Student: The target is a DUF11 domain-containing protein from Psychrobacter: MTAKHYLKIIMTTTIASIACFHSAQATDALKMELQAHKIIKNADGKARYVVASNAQSGETVQYRATYTNTINQPISDVAVTLPIPTNMTFTGEAKPKSAQATIDGKNYADIPLMRKINDKVVKVPLTEYKALRWNIKWLPANKLADVSLNTVIN

The starting minibinder is: SVEEIIEIIKKELKEIIEEKGLKNDPPQIFEEAYSLIRKYQKRGELNLPESAILDLLEEIFEEVKKEIQ

Predicted starting complex, target first:
């Protein structure tokens, strides 16, 4: 085992540490609360949100995250991520609509995700979406931001 | 180690499922699993990149869900 191998290990660790510093600072200032609710439409067409108890295949569930700035100074340009359960499919409905999505947990792009196949651009199926991400541009001291995504149970 | 933290998360998740009666509520189980992973990440005990966190969440959610069935 040579110095070459150590250099690869050291370089990888350093990159991860730099990324962790950015994420850790943002995470330390933000308190997250996550909730799952079923979406039930009333006879008048309005949506009701109830605790996702005994949710079954075909039902729609909203995952809502509330991020509170817990420090006495504003936070800017903070990325927040909501994962999509593997047994559920994103409906395409997210709030705010500025969400980006990923299929690999690494590369995020605007919704709808596009893929190039043989020089044609096609939509990535919603079943492949793994997570959504929002950028909170400005969050004042002790204020909160809400993000949500809707899913259907497979 | 990371492996030890993962086992602690699985244990804590099972305890939460029992305490809150979530056995038949996969959406709530998923919510709790992600919250636990975020807790240990925030405490610096995992220190994983985001893609690894998402993979871990899938593993824990599916394993615990299977074990309580």
């Amino acid at each position: 085992m040579t110095a070459k191998h150590y250099l690869k290990i050291i370089m990888t660790t350093t990159i991860a540490s730099i990324a962790c510093f950015h994420s850790a600072q943002a995470t330390d200032a933000l308190k997250m609360e996550l909730q799952a609710h079923k979406i039930i439409k009333n006879a008048d067409g309005k949506a009701r949100y109830v605790v996702a108890s005994n949710a079954q295949s075909g039902e729609t569930v909203q995952y809502r995250a509330t991020y509170t700035n817990t420090i006495n100074q504003p936070i800017s340009d903070v990325a927040v991520t909501l994962p999509i359960p593997t047994n559920m499919t994103f409906t395409g409905e997210a709030k705010p609509k500025s969400a980006q999505a990923t299929i690999d947990g690494k590369n995020y792009a605007d919704i709808p995700l596009m893929r190039k196949i043989n020089d044609k651009v096609v939509k990535v199926p919603l079943t492949e979406y793994k997570a959504l991400r929002w950028n909170i541009k400005w969050l004042p001291a002790n204020k909160l931001a809400d993000v949500s995504l809707n899913t259907v149970i497979n | 180690s990371v492996e030890e933290i993962i086992e602690i998360i699985k244990k804590e998740l099972k305890e939460i499922i029992e305490e809150k009666g979530l056995k038949n509520d996969p959406p709530q189980i998923f919510e709790e699993a992600y919250s636990l992973i975020r807790k240990y990440q925030k405490r610096g005990e995992l220190n994983l990149p985001e893609s690894a966190i998402l993979d871990l969440l899938e593993e824990i959610f599916e394993e615990v869900k299977k074990e309580i069935q």

Tutor: All structures and outcomes here are computed predictions, plausible but unverified by measurement.

Student: The first round is F30L, in helix 2 of a binder with no reliable pose. My colleague expects poorer binding. Do you agree?

Tutor: Yes, predicted binding is weaker. This variant also lacks a reliable pose, so contacts cannot say why.

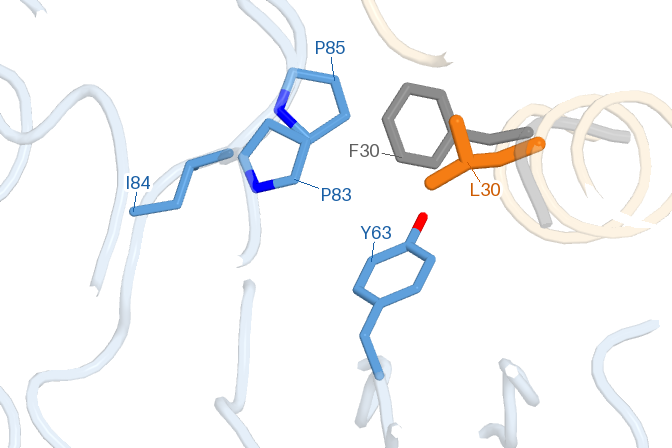
F30L near target Y63, P83, I84 and P85, with the old side chain gray, the new one orange and target residues blue. These views use one predicted model apiece and draw its polar contacts as dashes; some don't hold up in repeat predictions, and the text doesn't count them.

Student: Would F30G, at the same position, be preferred over the parent, our best design so far?

Tutor: No, the parent is predicted to bind better. Neither docks convincingly, though glycine may loosen the helix.

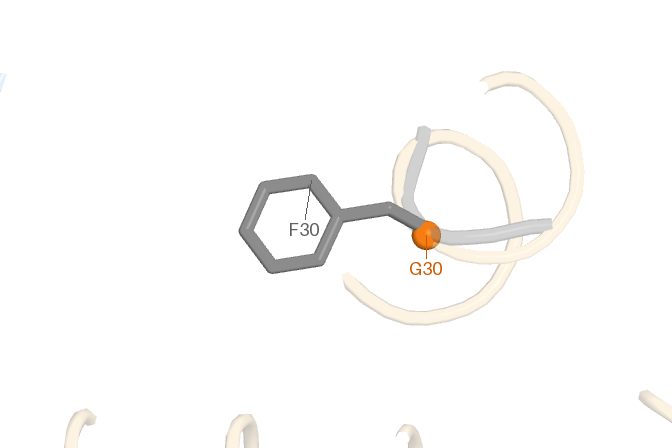
F30G, with the parent laid onto the variant's pose.

Student: Is Y34Q, also in helix 2, a stronger binder?

Tutor: No, it is predicted to be weaker. Its placement remains too uncertain to explain the result.

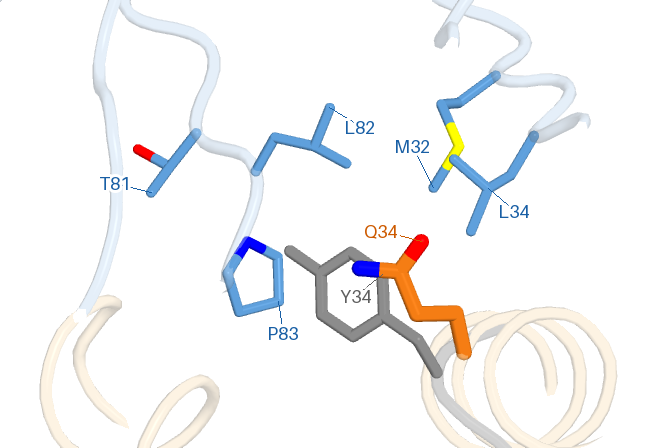
Y34Q near target M32, L34, T81 and P83.

Student: Does the binder do better with R38V, a turn further along?

Tutor: Yes, far better in the prediction, and this becomes the parent. A defined pose appears, with V38 against target M32. A compact hydrophobic side chain probably suits that methionine better than a long, charged one.

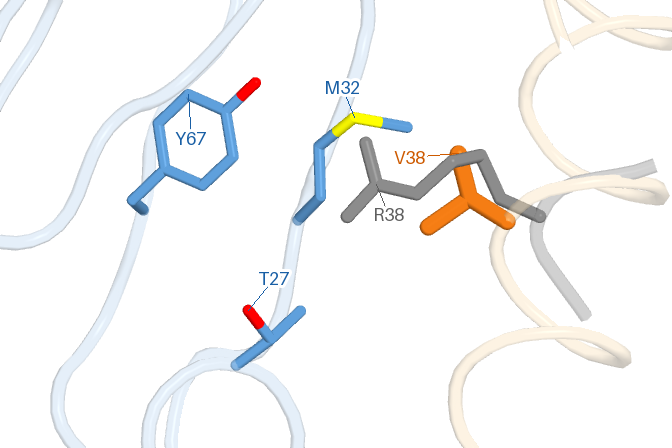
R38V near target T27, M32 and Y67.

Student: Binder loop residue D25 touches target S53 and hydrogen-bonds to the backbone of N54. Is my colleague right that D25N binds more poorly?

Tutor: No, predicted binding is far stronger, so D25N is kept. The pose shifts: N25 lies against target A52 and S53, and binder N24 takes over bonding to N54. Binder P27 trades its hydrogen bond to target Y63 for packing against Y63 and A52, while binder Q28 leaves A52. Removing the charge may let the loop settle better.

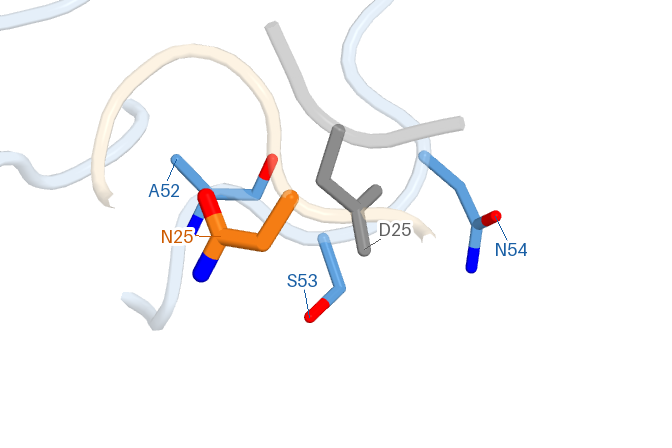
D25N near target A52, S53 and N54.

Student: Binder F30 now rests on target Y63, P83, I84 and P85. Would F30M be preferred?

Tutor: No, the parent's predicted binding is far better. The variant has no dependable pose, suggesting that flexible methionine cannot replace a flat ring on this hydrophobic patch.

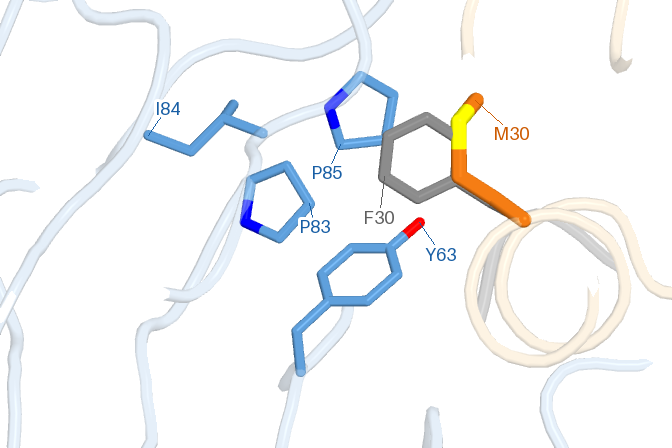
F30M laid onto the parent's pose, near target Y63, P83, I84 and P85.

Student: Binder Y34 touches target L34 and P83 and hydrogen-bonds to the backbone of T81. Is Y34Q stronger in this parent?

Tutor: No, it is modelled as far weaker. Glutamine keeps the packing partners but loses the T81 bond. The pose shifts, and binder Q28 loses its bond to target L34, although new bonds form elsewhere. Tyrosine probably supplies both bulk and reach.

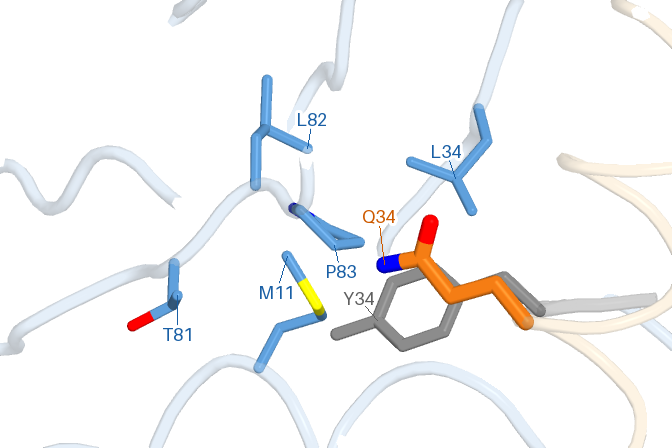
Y34Q near target L34, T81, L82 and P83.

Student: Binder E50, in helix 3, hydrogen-bonds to target T81 and Y108 and leans on the latter. Does E50H bind better?

Tutor: No, far worse by prediction, with no settled pose. Histidine likely cannot reproduce the carboxylate's bonding.

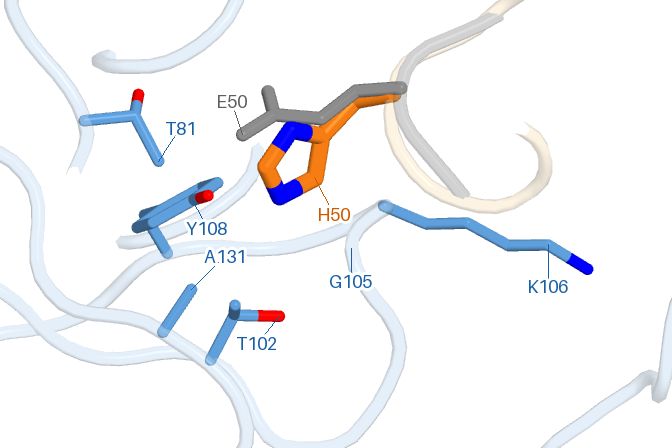
E50H laid onto the parent's pose, near target T81, K106 and Y108.

Student: Binder E63, in helix 3, makes no lasting target contact. My colleague thinks E63S binds more poorly. What is your opinion?

Tutor: Predicted binding is comparable, and the parent stays. Binder L54 gains contact with target K130, but the serine does not engage the target, which probably explains the indifference.

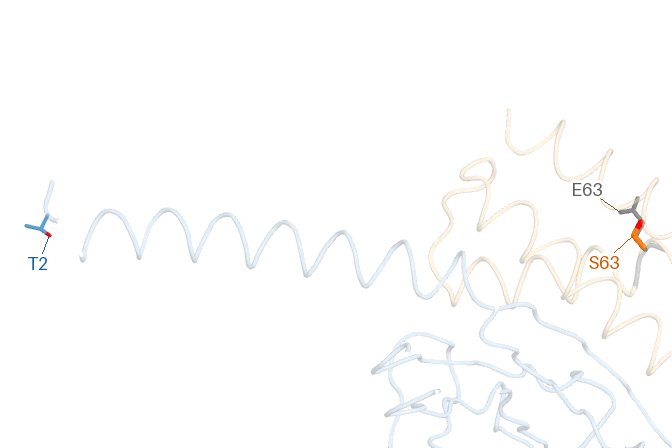
E63S near target T2.

Student: Binder loop residue N24 bonds backbone to backbone with target N54. Would N24G be preferred?

Tutor: No, the parent is expected to bind far better. That bond survives and binder Y34 gains target M32, but binder N25, P27 and Q28 lose contacts with target A52, Y63 and L34, respectively. Glycine may make the loop too mobile.

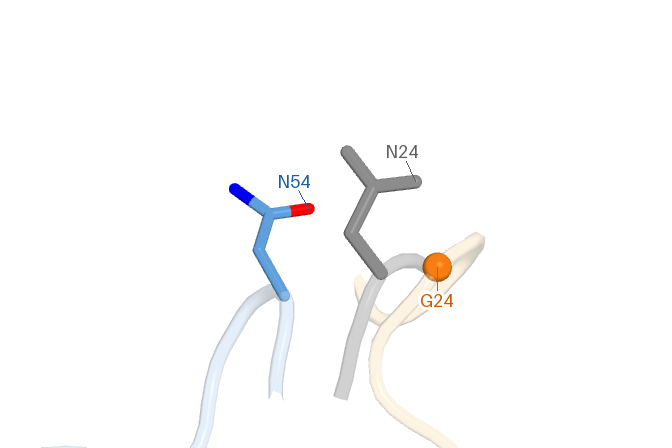
N24G near target N54.

Student: Binder P26 begins helix 2 without steadily touching the target. Is P26Y a stronger binder?

Tutor: No, it is computed to be far weaker. Tyrosine finds no partner, and binder K42 loses its bond to target L30. The contacts explain little; perhaps proline shapes the start of the helix.

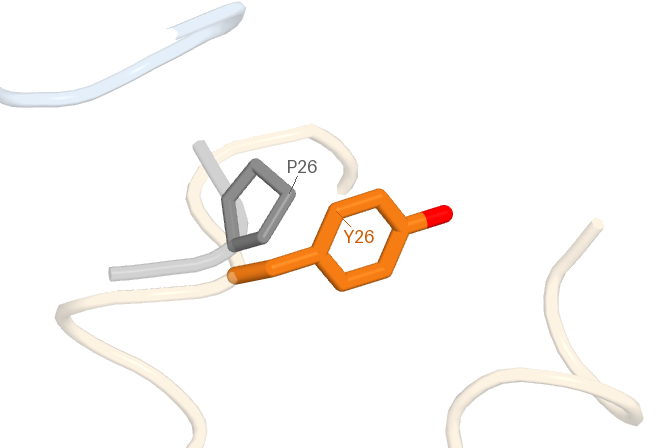
P26Y, with no target residue close enough to draw.

Student: Binder D55, in helix 3, just grazes target K130. Does D55Y improve binding?

Tutor: No, predicted binding is worse. Tyrosine makes no stable contact, and binder P27 and Q28 lose interactions, though N25 gains a bond to target S53. The acid may offer some attraction to the nearby lysine.

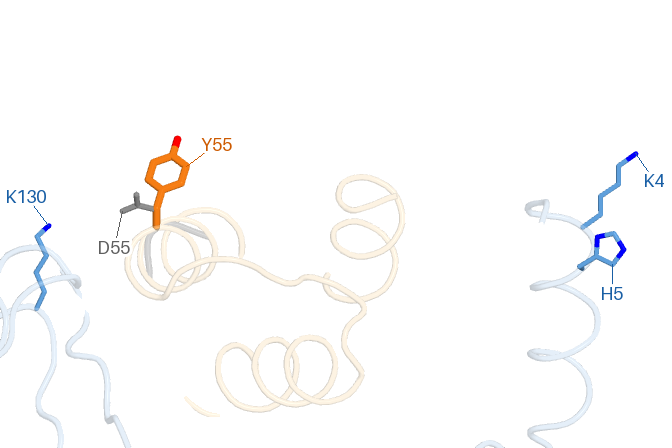
D55Y near target K4, H5 and K130.

Student: Neighbouring binder residue L56 has no persistent target contact. Does L56D bind more poorly, as my colleague suspects?

Tutor: Yes, far more poorly in the prediction, and the pose becomes uncertain. Leucine may support the binder's own core, where a charge would be costly.

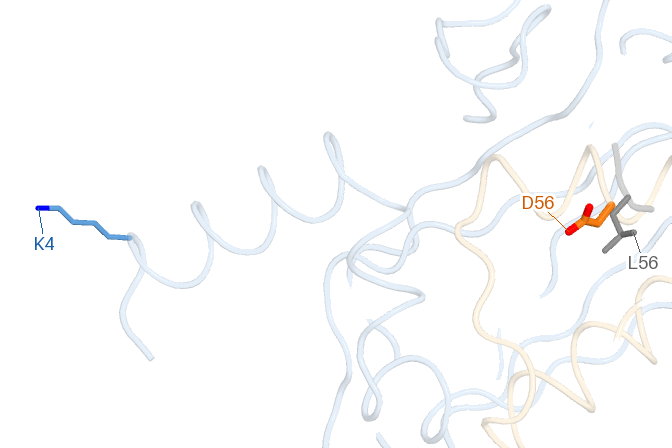
L56D near target K4.

Student: Binder N25 sits against target A52 and S53. Would the substitution N25K be preferred?

Tutor: No, modelled binding strongly favors the parent, and the variant cannot be placed reliably. Since asparagine beats both aspartate and lysine, the site seems to suit a small, neutral side chain.

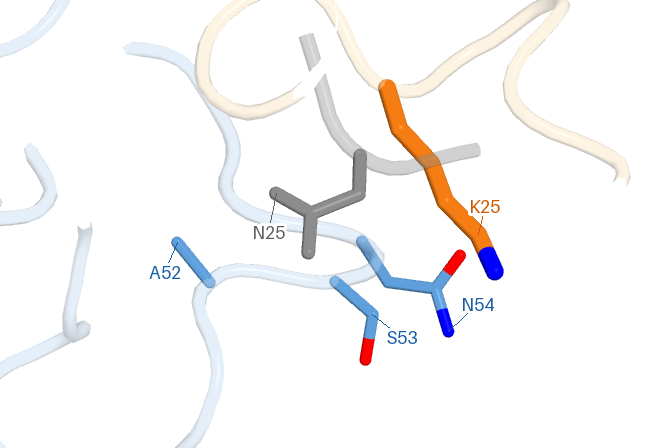
N25K near target A52, S53 and N54.

Student: Back at binder F30, which covers target Y63 and P83 through P85, is F30D stronger?

Tutor: No, it is predicted to be far weaker, with no clear pose. Aspartate removes the ring and would presumably put a charge against nonpolar surface.

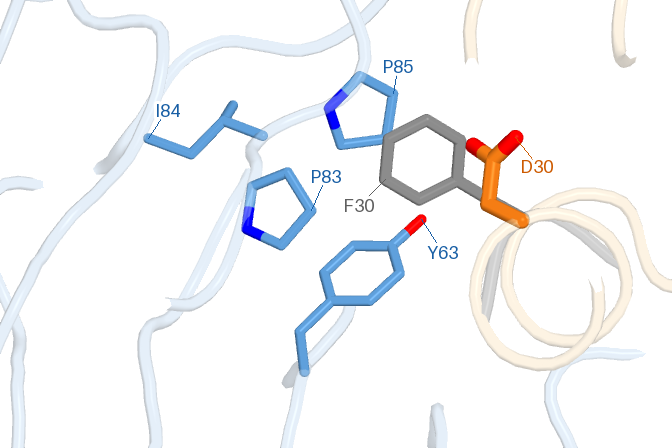
F30D laid onto the parent's pose, near target Y63, P83, I84 and P85.

Student: Binder K42, in helix 2, hydrogen-bonds to the backbone of target L30. Does K42N bind better?

Tutor: No, predicted binding is about the same, so K42 stays. Asparagine touches target T27 instead, perhaps offsetting the lost bond.

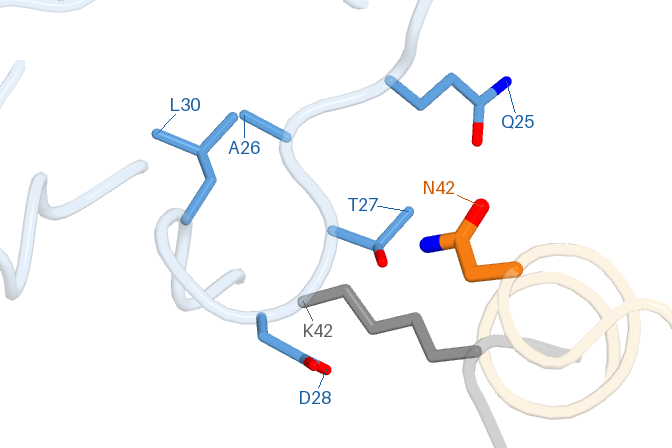
K42N near target T27, D28 and L30.

Student: Binder E31, in helix 2, lies against target L34, Q35, A36 and Y63. My colleague expects E31A to bind more poorly. Is that so?

Tutor: No, it is predicted to bind far more strongly, and it is kept. Alanine still touches target L34 and Y63. Binder Y34 gains packing with target M32, and binder E50 with target T81, while binder P27 swaps packing against Y63 for a backbone hydrogen bond to it. Removing a bulky charge from hydrophobic surroundings probably lets the helix seat better.

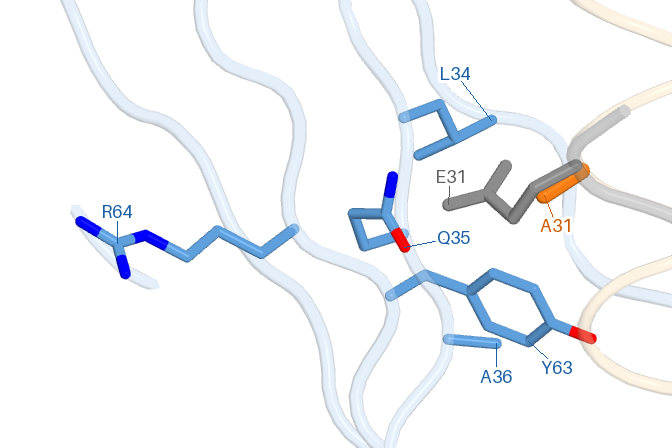
E31A near target L34, Q35, A36 and Y63.

Student: Which design is best overall?

Tutor: D25N+E31A+R38V, which has a confidently modelled interface and far better predicted binding than the start: SVEEIIEIIKKELKEIIEEKGLKNNPPQIFAEAYSLIVKYQKRGELNLPESAILDLLEEIFEEVKKEIQ

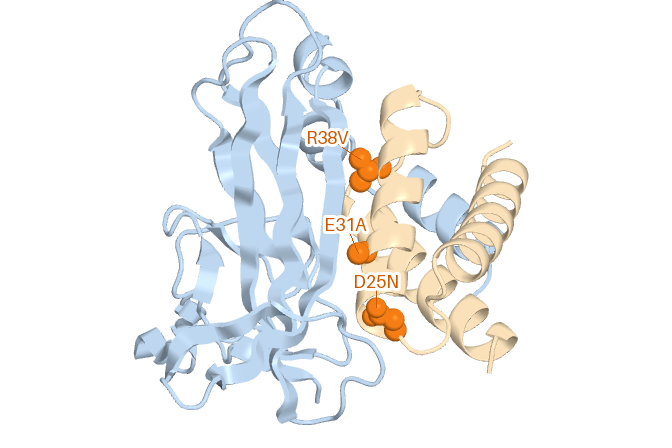
The final complex, with the target pale blue, the binder pale orange and side chains that differ from the start as orange spheres.

Student: What does this target want from a binder?

Tutor: The predictions favor a largely nonpolar face on binder helix 2. It carries aromatic F30 on the target's Y63 and P83 through P85, Y34 reaching the target's T81 backbone, small A31 against target L34, and hydrophobic V38 on target M32. Around that face, they favor neutral N25 beside target A52 and S53, and the E50 carboxylate bonding to target T81 and Y108. Binder P27, Q28, S51, L54, L57 and E58 also make contact, though no substitution tests them.

Binder positions 42 and 63 tolerate the polar replacements tried. The predictions disfavor losing either aromatic ring or the acid at 50, putting tyrosine at 55, and the charged residues seen at 25, 30, 31 and 38. They also favor keeping binder N24, P26 and L56, whose side chains probably hold the binding surface in shape.